Editing a three-helix minibinder against a YceI-like protein

The target was a lipid/polyisoprenoid-binding YceI-like domain-containing protein from Hymenobacter. The site combined a patch of its strands with nearby loops, including the stretch at the end of the chain shown.

Target sequence: MKHCYSWLCMALLLGVSSSASAQRYSTRTGSVSFFSVSIMEDIEAKTNQGAALLDMQTTQVAFAIPIRSFEFKRTLMQEHFNENYMESDRFPKATFKGRVTNLNVDQLHKGGAQRVNVEGDLTMHGVTRRVQTTGSLEIASGRLLVHTLFSVAPADYAIDVPLLVREHIGKVVTIRVSMACDPISPVTLAQP

The starting binder was a 63-residue design with three helices: MSRREFERRVFELFRRFVNGEITLAEAEAAVAALGGGEDPLDALMDAIDDYVDAQRRQEEEQQ

Predicted structure:
Amino acid sequence: MKHCYSWLCMALLLGVSSSASAQRYSTRTGSVSFFSVSIMEDIEAKTNQGAALLDMQTTQVAFAIPIRSFEFKRTLMQEHFNENYMESDRFPKATFKGRVTNLNVDQLHKGGAQRVNVEGDLTMHGVTRRVQTTGSLEIASGRLLVHTLFSVAPADYAIDVPLLVREHIGKVVTIRVSMACDPISPVTLAQP
Amino acid sequence: MSRREFERRVFELFRRFVNGEITLAEAEAAVAALGGGEDPLDALMDAIDDYVDAQRRQEEEQQ
């Protein structure tokens, strides 16, 4: 007697997510830091609560960070940042909405880092300014790696820095963004 | 509109976005038009979190 029946009786439904075809990526743990070099003291703050949603088909991107998520080494500076400079009760988030230009999506899926241009609207402290910068995109181990480095002037966003503090903060702040984004699988199930 | 109904409509917009039927900008605009008061990106990210959690539970049940 042969055991021939097992392959005829069972069709196992395998829930397979096809990340190889992913066109959309997201994260809630994006890293953002900023620093300003001054004559007397460097100022640095960082967060890992950056939220991003990226669509590689249309090259559209959206990004937000809670201002209160920035951590400073000095608690008093953190309090001043939130209460006096950013007014985080009134303006709780920095947001960016834009697109990646000169992206070769087919090359991105083959691997290797791509240098890209990023442009869009950065809103901070209730003020919106157009930003253009460069960055890099790479798919590694199924995740989209994003890196950018750019500068802003607090005065462009109506951020009032008292005269005494200005000598420590400087006129331009450098912002570094580093994110590892997960693919979003196509939806095939109804929401319960 | 109730919170449950708002969340259901946001999930449908998220589904259309992920499946390529609408763009990110269109999804954000449509969420804003629902009038729920929540930021469109936050609402879409909440839908993503719910979807990922549901997928993980389904995978665990299949083991």
């Amino acid at each position: 007697m042969k055991h021939c029946y097992s392959w005829l009786c069972m069709a196992l439904l395998l829930g397979v997510s096809s990340s190889a075809s992913a066109q959309r990526y997201s994260t809630r743990t994006g890293s953002v830091s900023f620093f300003s070099v001054s004559i007397m003291e460097d100022i640095e703050a960082k967060t890992n609560q950056g939220a991003a949603l990226l669509d590689m088909q249309t090259t559209q991107v959206a990004f937000a960070i809670p201002i209160r998520s920035f951590e400073f080494k000095r608690t008093l500076m953190q309090e001043h940042f939130n209460e006096n400079y950013m007014e985080s009760d009134r303006f709780p988030k920095a947001t960016f909405k834009g697109r990646v230009t000169n992206l070769n999506v087919d090359q991105l899926h083959k691997g290797g880092a791509q240098r890209v241009n990023v442009e869009g609207d950065l809103t901070m402290h209730g003020v919106t300014r157009r930003v253009q910068t460069t960055g890099s995109l790479e798919i590694a181990s199924g995740r989209l790696l994003v890196h950018t480095l750019f500068s802003v002037a607090p005065a462009d966003y109506a951020i009032d820095v008292p005269l005494l503090v200005r000598e420590h903060i400087g006129k331009v702040v450098t912002i570094r963004v580093s994110m590892a984004c997960d693919p979003i699988s196509p939806v095939t199930l109804a929401q319960p | 509109m109730s919170r449950r109904e708002f969340e259901r409509r946001v999930f449908e917009l998220f589904r259309r976005f992920v499946n390529g039927e609408i763009t990110l900008a269109e999804a954000e605009a449509a969420v804003a038009a629902l009038g729920g008061g929540e930021d469109p990106l936050d609402a879409l990210m909440d839908a993503i979190d719910d979807y990922v959690d549901a997928q993980r539970r389904q995978e665990e049940e299949q083991q």

Every structure here was computed, and each effect on binding reflects a model's judgment of the interface rather than a measurement. Edits were always made to the binder, and each variant was built from and compared with the best design so far.

1. With alanine in place of Val18, in the first helix, predicted binding was stronger. The valine had rested against the target's Ile184 and Pro186, and its backbone had hydrogen-bonded to the target's Arg24. Alanine only grazed this area. The binder's Asn19 gained contact with Pro186, while its Ile48 and Tyr51 lost some packing on the same target loop. A smaller side chain may have let the helix settle more comfortably, though the contacts showed no obvious gain. Ala18 was carried forward.

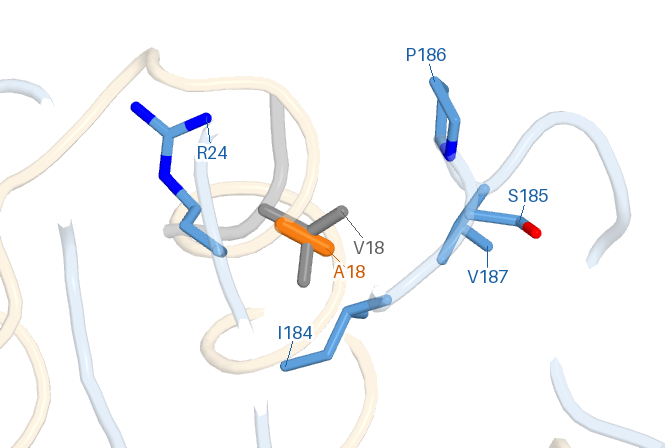
Alanine in place of Val18 near the target's Arg24, Ile184 and Pro186, with the old side chain gray, the new one orange and target residues blue. In every panel, a dashed line is a polar contact in that particular model; some don't hold up in repeat predictions, and the text doesn't count them.

2. Glutamine in place of Glu7, together with alanine in place of Leu24, made the design far less likely to bind, by the model, which could not place it reliably. Glu7, in the first helix, had no lasting contact with the target. Leu24, in the second, had lain against the target's Leu53, Gln60 and Val61. Shortening it plausibly left a gap over that largely greasy patch, but the pairing hid which edit was responsible.

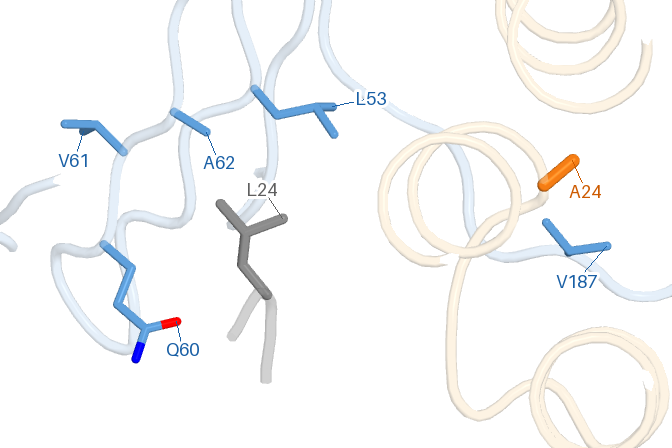
Alanine in place of Leu24, overlaid on the earlier pose, with the target's Leu53, Gln60, Val61 and Ala62.

3. Alanine in place of Glu7, on its own, was predicted to be very harmful. Neither residue touched the target consistently, and the only loss was between the binder's Asn19 and the target's Pro186, so the contacts did not explain the drop. The glutamate may have supported the binder's own fold. This was further reason not to blame the previous result on Leu24 alone.

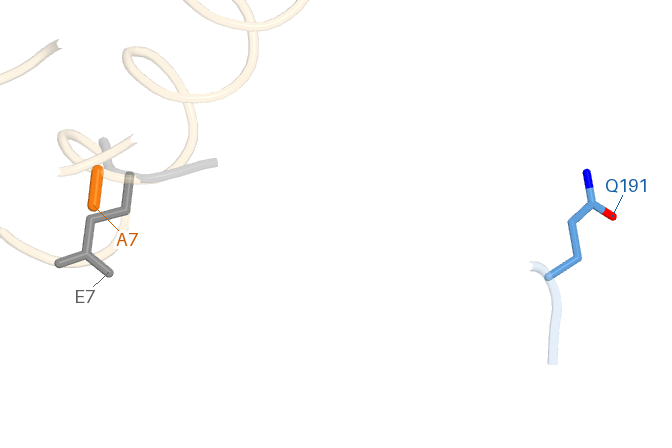
Alanine in place of Glu7, shown with the target's Gln191.

4. Histidine in place of Phe17, in the first helix, was expected to hurt badly. The phenylalanine had packed against the target's Arg24 and Asp55, with a backbone hydrogen bond to Arg24, whereas the variant had no dependable bound arrangement. A nonpolar ring can lie along the hydrocarbon parts of charged side chains, and the smaller, more polar histidine probably did this less well.

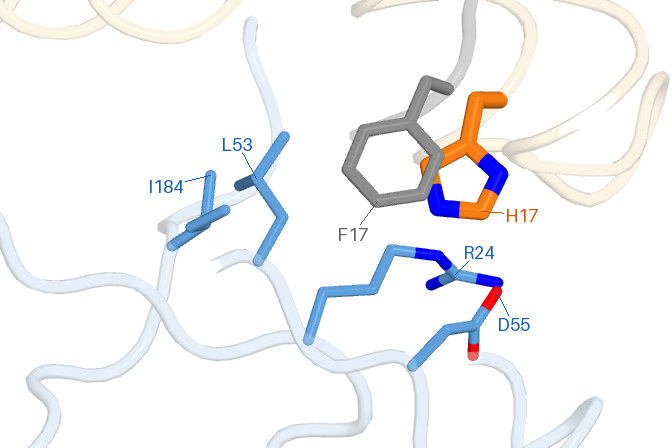
Histidine in place of Phe17, overlaid on the earlier pose, among the target's Arg24, Leu53, Asp55 and Ile184.

5. Threonine in place of Arg57, late in the third helix, left predicted binding about the same. Neither side chain held on to the target. The binder's Asn19 again lost its contact with the target's Pro186, this time at no evident cost. Arg57 stayed.

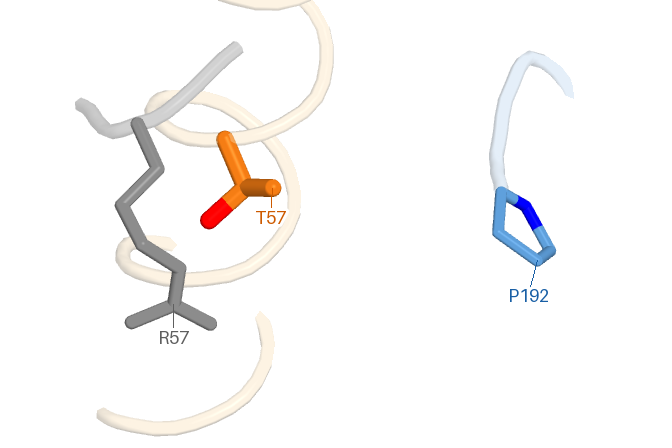
Threonine in place of Arg57, shown with the target's Pro192.

6. With phenylalanine in place of Ile48, in the middle of the third helix, predicted binding was much weaker. Isoleucine had sat against the target's Leu53, and the model found no convincing placement for the variant. Both side chains are hydrophobic, so shape was the likelier problem: a broad, rigid ring may not have fitted there.

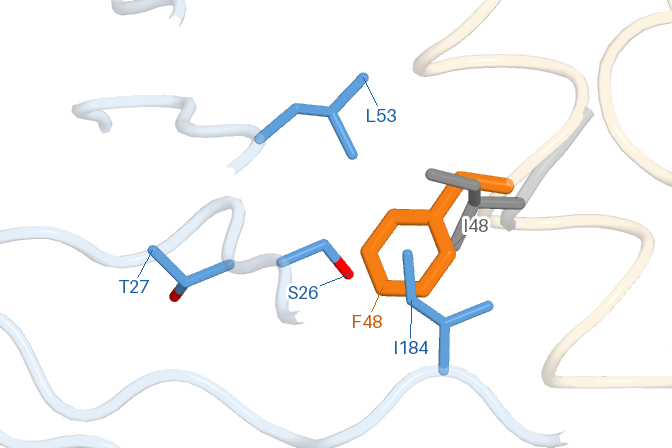
Phenylalanine in place of Ile48, overlaid on the earlier pose, near the target's Ser26, Leu53 and Ile184.

7. Glycine in place of Gln58, near the end of the third helix, was predicted to be harmless. Neither residue made a steady contact, and the flexibility of glycine was probably tolerable so close to the chain's end. The binder's Asn19 and Asp49 lost packing on the target's Val187 and Arg28, respectively. The edit was not kept.

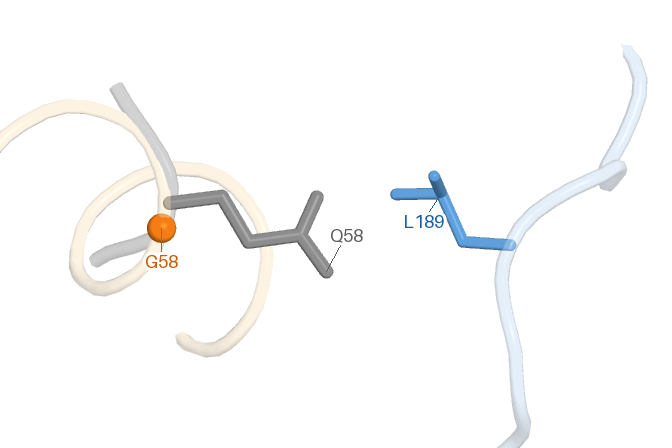
Glycine in place of Gln58, shown with the target's Leu189.

8. Glutamine in place of Asn19, at the end of the first helix, was expected to help. Asparagine had touched the target's Pro186 and Val187 and hydrogen-bonded to the Val187 backbone, while glutamine kept only the Pro186 contact. Elsewhere, the binder's Phe14 reached the target's Leu53, and its Met45 reached Ala52 and Ala62. The binder's Phe14 and Arg15 let go of Val187, and its Leu24 left the target's Val61. The longer amide may have allowed a better seat on the strands at the loop's expense. Gln19 joined Ala18 in the best design so far.

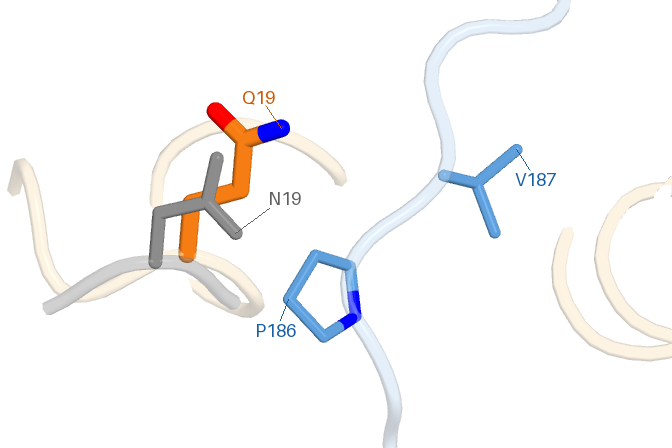
Glutamine in place of Asn19 beside the target's Pro186 and Val187.

9. Methionine in place of Glu28, in the second helix, made the design less likely to bind, by the model. Glutamate had formed a salt bridge with the target's Lys97. Methionine still touched that lysine and also reached the target's Ala62, but it could not pair with the charge. The binder's Leu24 and Leu41 gained packing, while its Phe14, Gln19 and Met45 lost some. The new nonpolar contacts apparently did not repay the salt bridge.

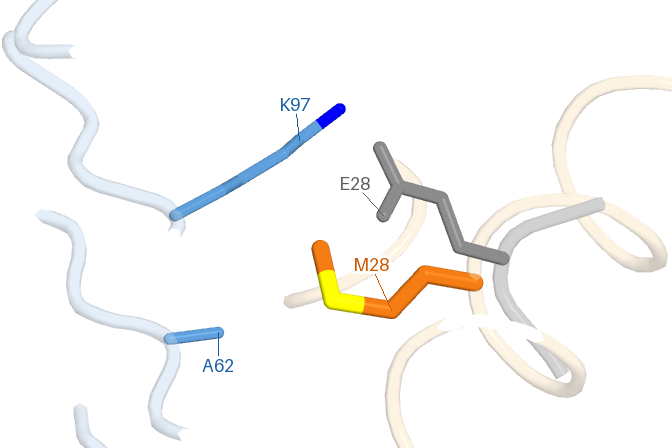
Methionine in place of Glu28 next to the target's Ala62 and Lys97.

10. Aspartate in place of Arg8, in the first helix, was predicted to be neutral. Neither residue engaged the target steadily, which may be why reversing the charge mattered so little. Arg8 remained.

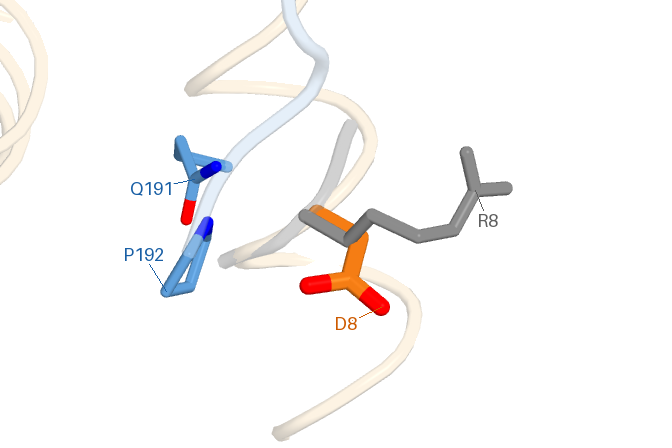
Aspartate in place of Arg8, shown with the target's Gln191 and Pro192.

11. Methionine in place of Arg15, combined with glutamate in place of Gln19, was expected to hurt severely, and no reliable complex emerged. In the first helix, Arg15 had only brushed the target's Val187 and Leu189, while Gln19 had rested on Pro186. Together the edits removed a positive charge and added a negative one beside a mostly nonpolar loop. That might have been unfavorable, but their effects could not be separated.

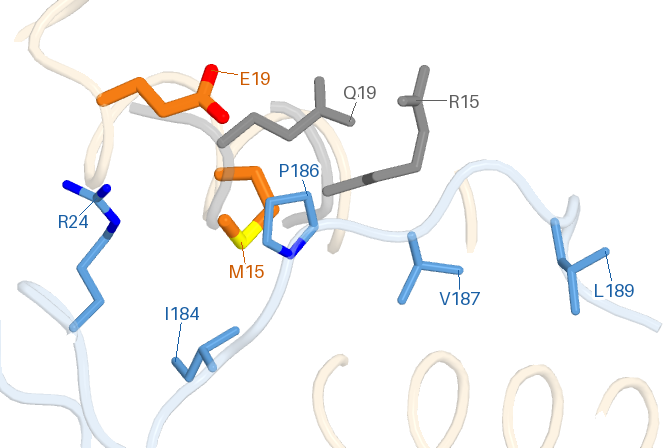
Methionine in place of Arg15 and glutamate in place of Gln19, overlaid on the earlier pose, near the target's Pro186, Val187 and Leu189.

12. With alanine in place of Gln55 and histidine in place of Arg57, both in the third helix, predicted binding was essentially unchanged. Gln55 had hydrogen-bonded to the backbone of the target's Ser185 and packed on Ser185 and Val187; alanine merely skimmed Val187. Arg57 had by now been touching the target's Pro192, which histidine did not. The binder's Gln58 also lost a hydrogen bond to the target's Pro186 backbone. These outlying contacts seemed dispensable, and neither edit was kept.

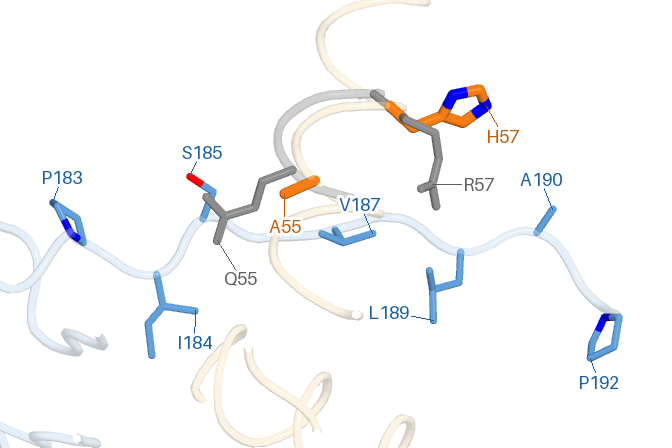
Alanine in place of Gln55 and histidine in place of Arg57, along the target's Ser185, Val187, Leu189 and Pro192.

13. Leucine in place of Ile48 was predicted to be very harmful. Both side chains packed on the target's Ser26, Arg28 and Leu53, so the losses lay elsewhere. The binder's Leu24 gave up its backbone hydrogen bond to the target's Gln60, and its Asp46 lost a salt bridge to the target's Arg28. Moving the side chain's branch point may have nudged the helices out of position.

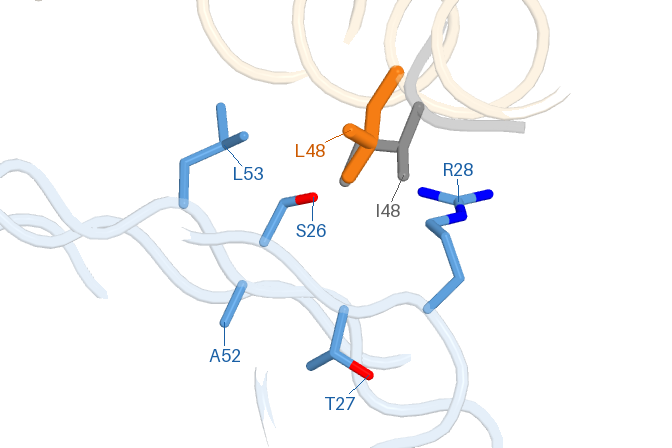
Leucine in place of Ile48 against the target's Ser26, Arg28 and Leu53.

14. Tyrosine in place of Phe17 left the design far less likely to bind, by the model. With no trustworthy placement, nothing could be seen to replace the phenylalanine's contacts with the target's Arg24 and Asp55. Tyrosine adds only a hydroxyl, so together with the histidine result this suggested a position that disliked polar groups on its ring.

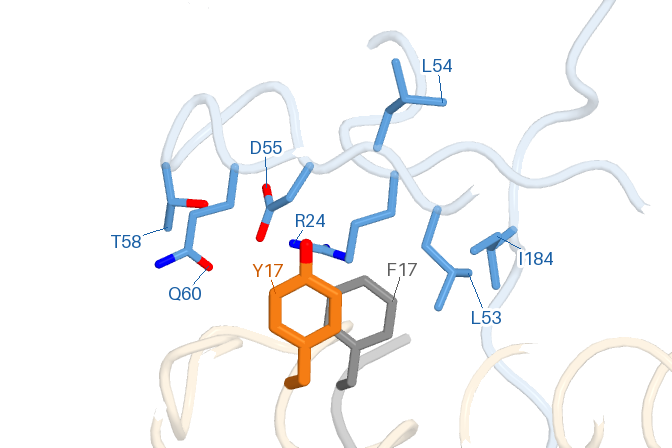
Tyrosine in place of Phe17, overlaid on the earlier pose, among the target's Arg24, Leu53, Asp55 and Thr58.

15. Phenylalanine in place of Ile48, now with Gln19 present, gave much weaker predicted binding. Isoleucine had been nestled against the target's Ser26, Arg28 and Leu53, and the model was again unsure where the variant belonged. The ring seemed to fit no better than in variant 6.

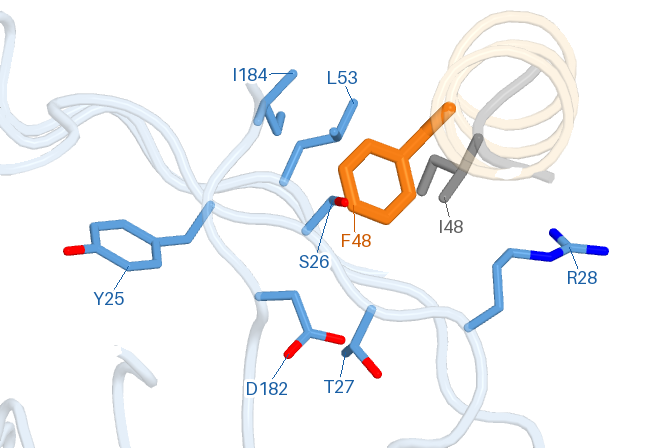
Phenylalanine in place of Ile48, overlaid on the earlier pose, near the target's Ser26, Arg28 and Leu53.

16. Phenylalanine in place of Leu41, together with leucine in place of Ile48, strengthened predicted binding. Leu41, early in the third helix, had packed only on the target's Ala62. Phenylalanine spread across the target's Ala51, Ala52, Leu53, Ala62, Phe63 and Ala64, where small side chains presumably left room for a ring. Leu48 kept the target's Ser26 but traded Arg28 and Leu53 for Ile184. The binder's Met45 shifted from the target's Ala52 and Ala62 to Arg28, its Phe14 left Leu53, and its Gln19 gained a hydrogen bond to the Pro186 backbone. Since Leu48 alone had been predicted to hurt, Phe41 made the difference between those variants, though it was never tried alone. Both edits were kept.

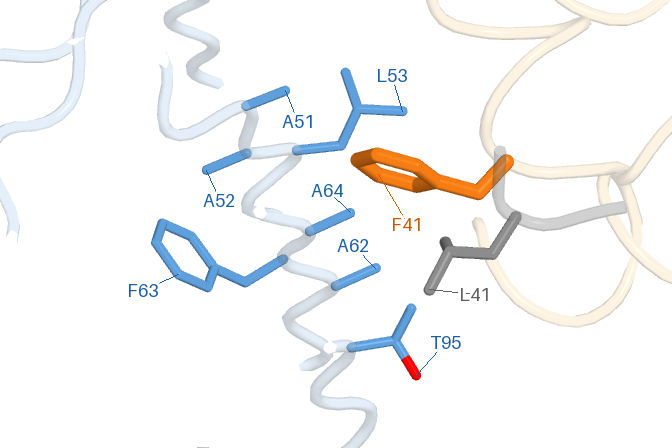
Phenylalanine in place of Leu41 over the target's Ala51, Leu53, Ala62, Phe63 and Ala64.

That variant was the best overall, carrying Ala18, Gln19, Phe41 and Leu48. Its modelled interface was confident, and its predicted binding was far stronger than that of the starting design.

Final sequence: MSRREFERRVFELFRRFAQGEITLAEAEAAVAALGGGEDPFDALMDALDDYVDAQRRQEEEQQ

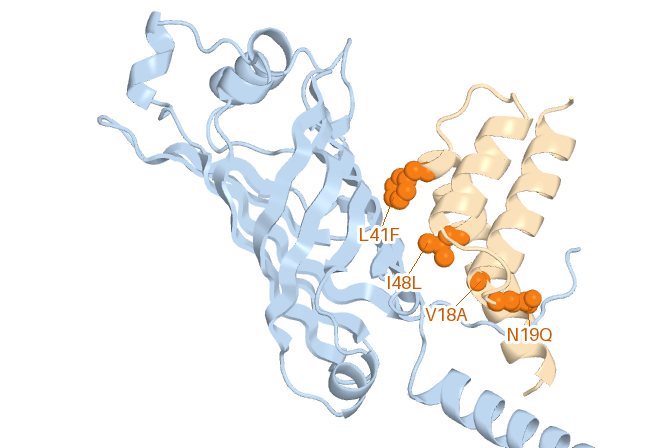
The final complex, with the target pale blue, the binder pale orange and the side chains that differ from the start as orange spheres.

Against this target, the predictions favored a nonpolar center edged by charge pairs. On the binder, that meant a broad ring at 41 over the alanine-rich strands, with Leu24 and Met45 also covering the target's Leu53, and phenylalanine at 17 against the target's Arg24 and Asp55. Position 48 suited an aliphatic side chain, with leucine favored only alongside Phe41. Beside the target's Pro186, the model preferred a small residue at 18 and glutamine at 19, while the binder's Tyr51, never edited, also held that loop.

The favored design kept acidic side chains opposite the target's basic ones: Glu28 with Lys97, Asp42 with Lys93, and Asp46 and Asp49 with Arg28, although only the first pair was tested by an edit. The predictions argued against polar rings at binder position 17, phenylalanine at 48, methionine at 28, the paired Met15 and Glu19, and replacing Glu7, despite its lack of steady contact. Binder positions 8, 55, 57 and 58 tolerated the changes tried, with no predicted gain.